# Reading a minibinder's interface with ribosomal protein uS17

The target is bacterial uS17, a protein of the small ribosomal subunit. The site spans strands and loops that mix hydrophobic and charged side chains, and an 88-residue minibinder meets it mainly with its second and third helices.

Target sequence: MKRNKRKVLQGIVLSNKMNKTVVVSVSRKFRHPKYEKLIEKRKKYYAHSENKNLEIGSIIKIMECRPISKIKRWRVIEG

Starting binder: LARIIYLVNRMIRILKEVAKMEEYRSAANTMIDILEVSRDLVMMSSDSDEENRRYMIRVARAIIKKFESYRDEREFREVFRNLEMIIQ

Predicted complex (target, then binder):
Amino acid sequence: MKRNKRKVLQGIVLSNKMNKTVVVSVSRKFRHPKYEKLIEKRKKYYAHSENKNLEIGSIIKIMECRPISKIKRWRVIEG
Amino acid sequence: LARIIYLVNRMIRILKEVAKMEEYRSAANTMIDILEVSRDLVMMSSDSDEENRRYMIRVARAIIKKFESYRDEREFREVFRNLEMIIQ
Repeated sequence: MKRNKRKVLQGIVLSNKMNKTVVVSVSRKFRHPKYEKLIEKRKKYYAHSENKNLEIGSIIKIMECRPISKIKRWRVIEG
Repeated sequence: LARIIYLVNRMIRILKEVAKMEEYRSAANTMIDILEVSRDLVMMSSDSDEENRRYMIRVARAIIKKFESYRDEREFREVFRNLEMIIQ
């Protein structure tokens, strides 16, 4: 029996100014059903990170976790 | 710090026009996201102007590093000029 998968998202670090929190941009593309054009949606996530050295612009993965706070339900997965 | 925020806002305006071009959309939108978040953070910060200026210099350097391949593109020329002005 497979366990429920935790959601993992990949995005770009936007900020490392906050204490133990990084802001990550995750983009998704989908096709508009009527006009057959690609639409990009970007969403910002707040992720817990103990690593203050995450570089702005780097590509990282975040994983869904138990809520640490009202807005922080994600954690950086560091390689 | 006010001069840096002026330069950031000018870059965002330029990048929004560049993002209309499919070839540059992803790069331009990423730059916009970084600039908007960093601007908002320093404007809400209780840190000194000098600390916030140092942070914005670090942000500008990170953008130049990640997007160096776009430096020679005509559409990004003014943006890179503004980034260099922040660093100086």

All structures and binding changes here come from computation, not laboratory measurement. Each variant mutates the reference, meaning the best binder so far, initially the starting one.

## 1. R25E and N29S

Binder Arg25 grazes target Glu40, and Asn29 rests on target Arg42. Which direction does predicted binding move with R25E and N29S?

Nowhere; it stays about flat, and the reference stands. Glu25 puts like charges together near target Glu40, while Ser29 still meets target Arg42. New hydrogen bonds to that arginine from binder Thr30 and the Ser26 backbone may compensate.

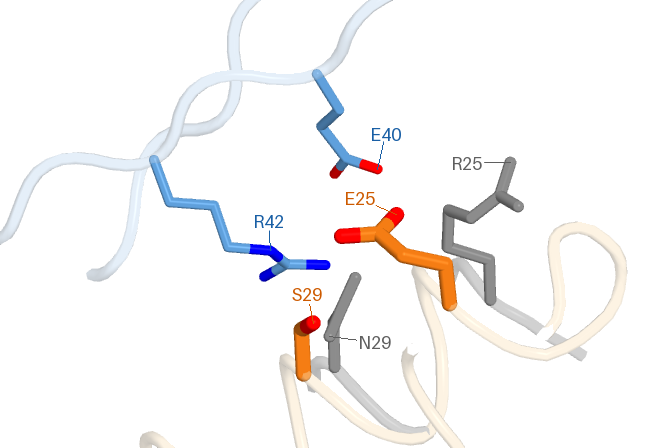
R25E and N29S beside target Glu40 and Arg42, with old side chains gray, new ones orange and target residues blue. Each close-up shows one of several predicted models, with close polar atoms joined by dashes; the text goes by what most predictions agree on, which may be fewer bonds.

## 2. V37L and K66Q

Binder Val37 contacts target Leu14 and Lys44, while Lys66 lies against target Gly57 and hydrogen-bonds to its backbone. Is modelled binding impaired by V37L and K66Q?

Yes, impaired. Leu37 keeps target Leu14 but trades Lys44 for Ser15 and Val23. Gln66 loses the hydrogen bond. Either the extra bulk or the missing bond could be responsible.

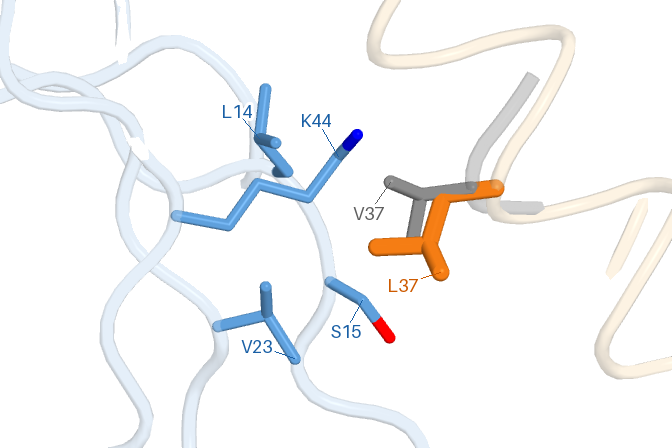
V37L with target Leu14, Ser15, Val23 and Lys44.

## 3. V59S and A62D

Binder Val59 and Ala62 both sit against target Ile56. Would V59S and A62D strengthen the predicted grip?

No, they weaken it greatly. Ser59 hardly reaches the isoleucine, and Asp62 presses a charge against it, probably a poor match for a hydrophobic surface. Binder Lys65 loses its salt bridge to target Glu55, though binder Glu36 gains one to target Lys44.

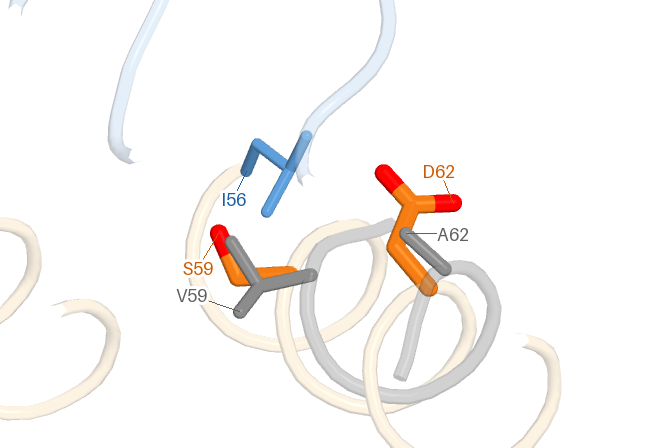
V59S and A62D with target Ile56.

## 4. M44K and E51A

Neither binder Met44 nor Glu51 has a lasting target contact. Would the M44K/E51A variant be a stronger or a weaker candidate?

Neither; it is predicted to be about equivalent, so the reference stays. Both new residues also remain clear of the target, which likely explains this, although binder Val42 now touches target Lys17.

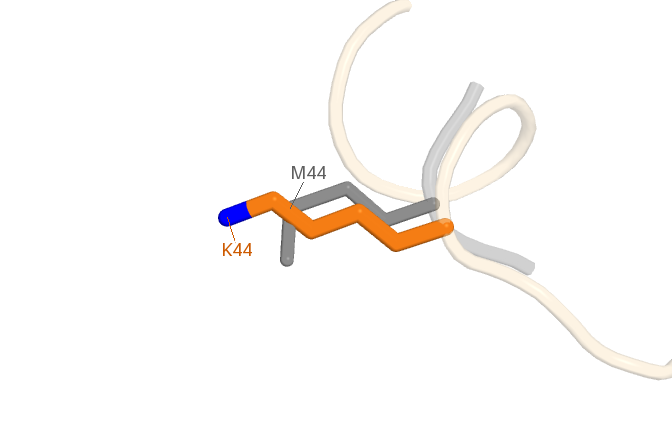
M44K, with no target residue near enough to draw.

## 5. R25L and Y55H

Binder Arg25 only brushes target Glu40, while Tyr55 lies on target Lys17 and Ile56. Which way does computed binding move with R25L and Y55H?

Upward, and this variant becomes the reference. Leu25 nestles against target Leu38, Ile39 and Glu40. Binder Glu22 gains a salt bridge to target Arg31 and contact with Leu38, and binder Ser26 hydrogen-bonds to target Lys29. His55 keeps only target Lys17, which loses its bond to binder Asn52. The added hydrophobic packing plausibly helps, but this pair cannot separate the mutations.

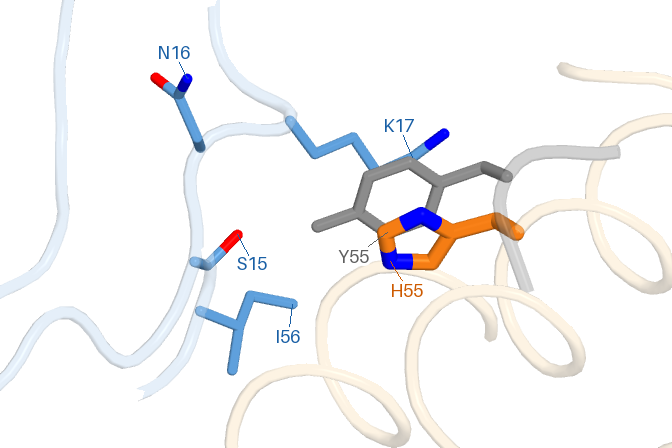
Y55H with target Ser15, Asn16, Lys17 and Ile56.

## 6. S26T and E68D

Binder Ser26 hydrogen-bonds to target Lys29 and Glu40; Glu68 has no consistent partner on the target. Is predicted binding impaired by S26T and E68D?

No, it's preserved, and the reference is unchanged. Threonine also carries a hydroxyl and keeps both bonds, while Asp68 stays off the interface.

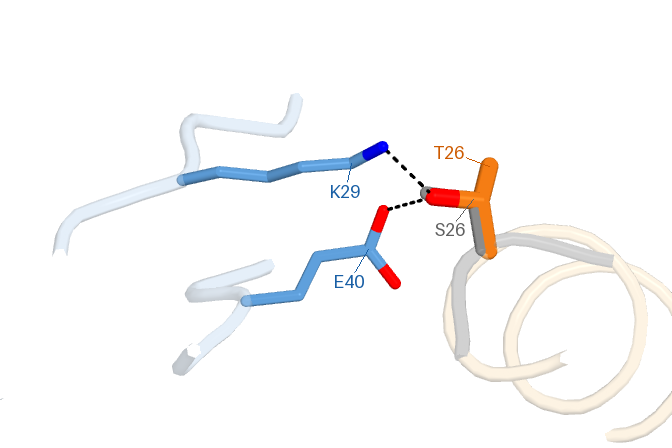
S26T with target Lys29 and Glu40.

## 7. L25R and S26T

Binder Leu25 covers target Leu38, Ile39 and Glu40, and Ser26 bonds to target Lys29 and Glu40. Would L25R and S26T tighten the modelled grip?

No, they loosen it sharply. Both new residues merely skim target Glu40, and binder Glu22 loses target Arg31 and Leu38. Since S26T was tolerated in variant 6, losing the leucine is the likely cause.

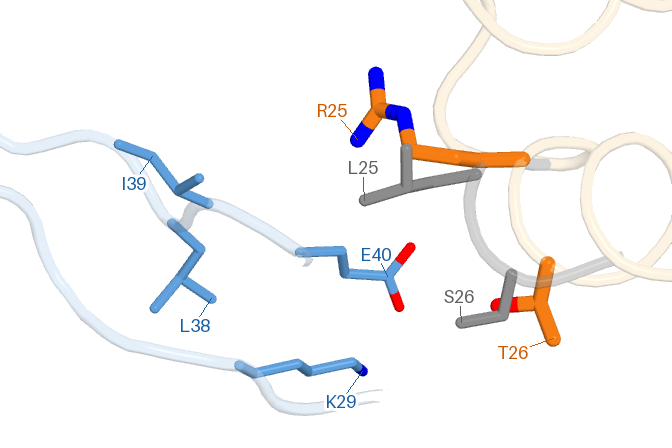
L25R and S26T with target Lys29, Leu38, Ile39 and Glu40.

## 8. N29Y and K66V

Binder Asn29 now hydrogen-bonds to target Glu40 and Arg42, and Lys66 to the target Gly57 backbone. Would N29Y and K66V make a stronger or a weaker candidate?

Weaker, the prediction suggests. Tyr29 leans on target Arg42 without either bond, and Val66 only grazes target Ile56 and Gly57. Binder Thr30 gains a bond to the arginine as Asp33 stops packing against it. The lost hydrogen bonds may account for the decline.

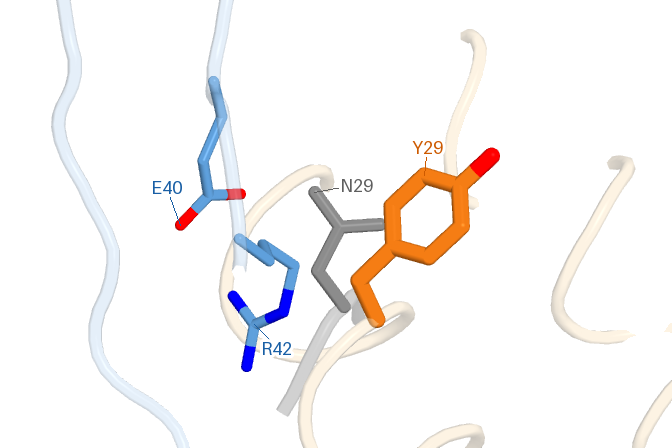
N29Y with target Glu40 and Arg42.

## 9. N29D and D33A

Binder Asn29 links target Glu40 and Arg42. Asp33 touches target Leu14, hydrogen-bonds to target Ser25 and forms a salt bridge with target Arg42. Where does predicted binding go with N29D and D33A?

Steeply downward. Asp29 takes over the salt bridge, but Ala33 keeps only target Leu14. Binder Glu22 loses its contacts, and Leu25 leaves target Leu38. Relocating the charge apparently cannot replace the original network.

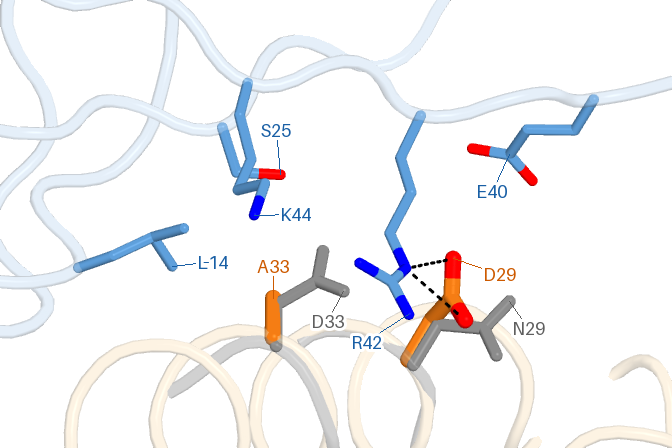
N29D and D33A with target Leu14, Ser25, Glu40, Arg42 and Lys44.

## 10. V37A and L41Y

Binder Val37 fits against target Leu14, Val23 and Lys44, and Leu41 against target Lys17 and Met18. Is computed binding impaired by V37A and L41Y?

Yes, severely. Ala37 scarcely reaches target Leu14, and Tyr41 misses target Met18. Binder Ser26 loses both hydrogen bonds, and Asp47 its salt bridge to target Lys17. Poorer hydrophobic fit may unsettle the whole helix.

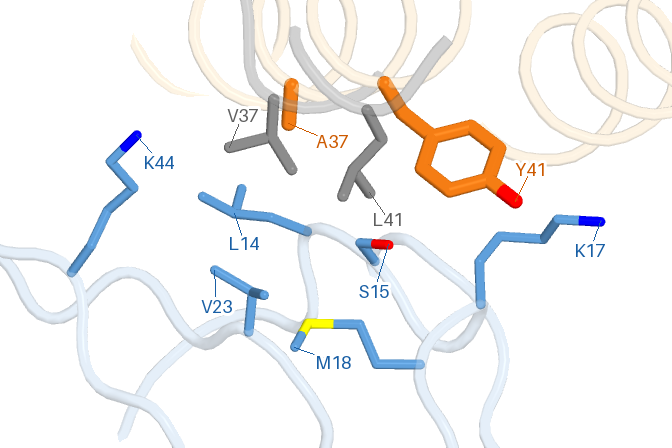
V37A and L41Y with target Leu14, Ser15, Lys17, Met18, Val23 and Lys44.

## 11. E22M and N29E

Binder Glu22 pairs with target Arg31 and touches Leu38; Asn29 bonds to target Glu40 and Arg42. Would E22M and N29E strengthen the predicted hold?

No, they weaken it considerably. Met22 finds no stable contact, and binder Leu25 and Ser26 shed contacts too. Glu29 forms a salt bridge with target Arg42 but sits near the negative Glu40. Repulsion and the lost Arg31 pairing may both contribute.

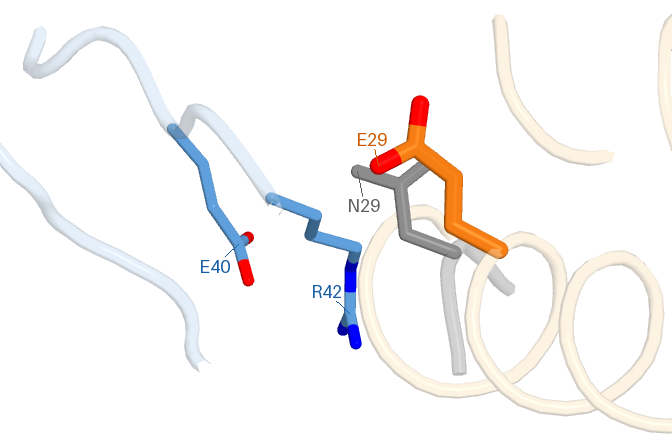
N29E with target Glu40 and Arg42.

## 12. H55N and A62L

Binder His55 rests on target Lys17, and Ala62 on target Ile56. Would the H55N/A62L variant be stronger or weaker?

Much weaker, by prediction. Both new residues keep those partners, but binder Lys65 loses its salt bridge to target Glu55, and Asn29 its bond to target Arg42. That bridge also vanished with A62D, hinting that position 62 has little room, though the contacts do not fully explain so large a drop.

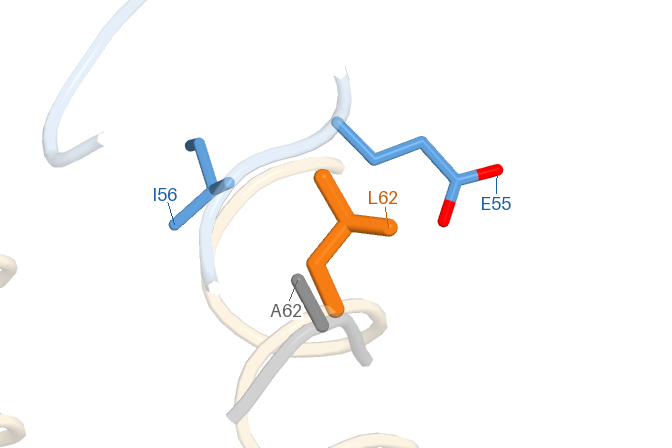
A62L with target Glu55 and Ile56.

## 13. S26M and N29D

Binder Ser26 and Asn29 both hydrogen-bond to target Glu40, and to target Lys29 and Arg42 respectively. Which direction does modelled binding take with S26M and N29D?

Far downward. The binder's placement is too uncertain to read contacts from. Methionine lacks the hydroxyl and aspartate could repel target Glu40, but these explanations are conjecture.

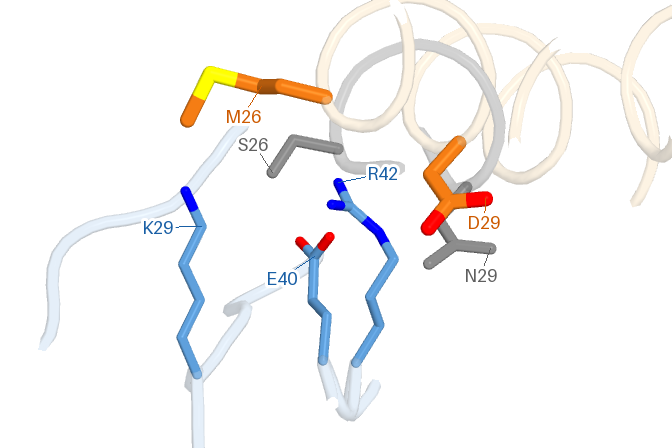
S26M and N29D with target Lys29, Glu40 and Arg42.

## 14. S38D and K66R

Binder Ser38 makes no regular target contact, while Lys66 bonds to the target Gly57 backbone. Is predicted binding impaired by S38D and K66R?

Not at all; it's enhanced, giving a new reference. Asp38 touches and hydrogen-bonds to target Ser15, and Arg66 keeps the backbone bond. Binder Val42 and Asn52 engage target Lys17, while Asn29 loses its bond to target Arg42. The new Ser15 bond is a plausible contributor, though untested alone.

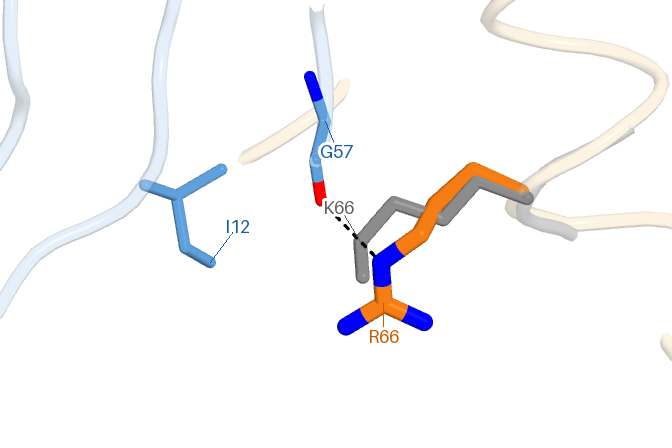
K66R with target Ile12 and Gly57.

## 15. L1M and R66K

Binder Leu1 has no sustained target contact, and Arg66 holds target Gly57. Would L1M and R66K strengthen the computed grip?

Yes, they strengthen it, and this variant becomes the reference. Met1 stays off the interface. The restored Lys66 keeps the backbone bond and also meets target Ile12, which may explain the gain, although Met1 cannot be ruled out.

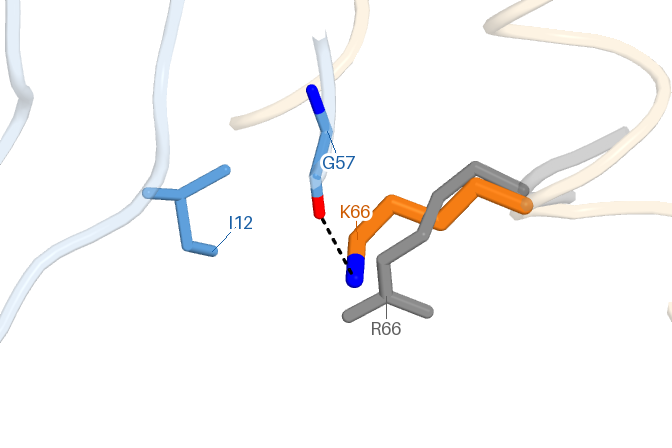
R66K with target Ile12 and Gly57.

## 16. E22R and S26G

Binder Glu22 contacts target Arg31 and Leu38, and Ser26 bonds to target Lys29 and Glu40. Would E22R and S26G give a stronger or a weaker candidate?

Weaker, it seems from the model. Arg22 just brushes target Glu36 and Leu38, and Gly26 barely reaches its former partners. Reversing the charge and removing the hydroxyl eliminate polar links that probably steady this edge.

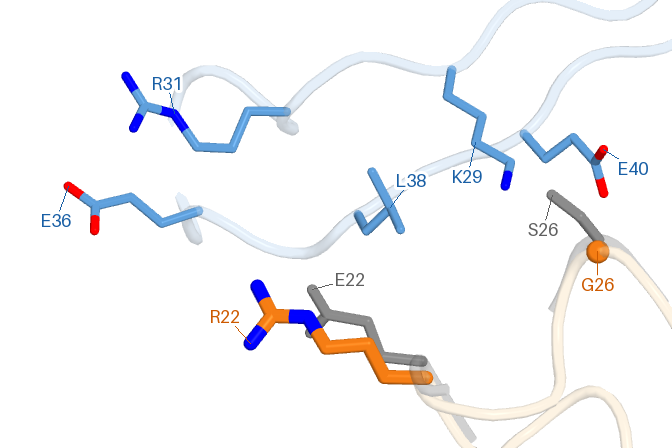
E22R and S26G with target Lys29, Arg31, Glu36, Leu38 and Glu40.

## What uS17 asks of a binder

Variant 15 is the best overall, carrying L1M, R25L, S38D and Y55H. Its modelled interface is confident, and its predicted binding is far better than the starting binder's.

Final binder: MARIIYLVNRMIRILKEVAKMEEYLSAANTMIDILEVDRDLVMMSSDSDEENRRHMIRVARAIIKKFESYRDEREFREVFRNLEMIIQ

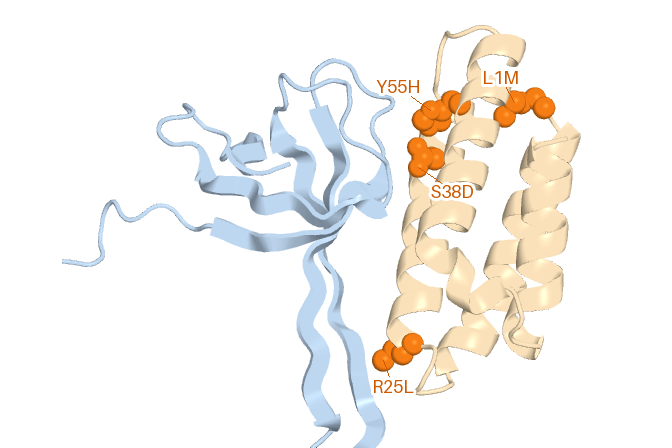
The final complex, with the target pale blue, the binder pale orange and side chains that differ from the start as orange spheres.

The predictions favor closely fitted hydrophobic side chains: binder Leu25 on target Leu38, Ile34 and Val37 on target Leu14, Leu41 on target Lys17 and Met18, and Val59 and the small Ala62 on target Ile56.

Around these, they favor matched polar partners. Acidic binder residues at 22, 33 and 47 pair with target Arg31, Arg42 and Lys17, and Asp38 bonds to target Ser15. A hydroxyl at binder position 26 and a small neutral side chain at 29 suit the mixed charges around target Glu40. Binder Lys65 pairs with target Glu55, and Lys66 reaches the target Gly57 backbone.

Mutations came in pairs, so individual blame is mostly uncertain. Still, the predictions argue against arginine at binder position 25, acids at 29, resizing 37, enlarging 62, polar groups against target Ile56, and giving up the polar links at 22, 26, 33 or 66.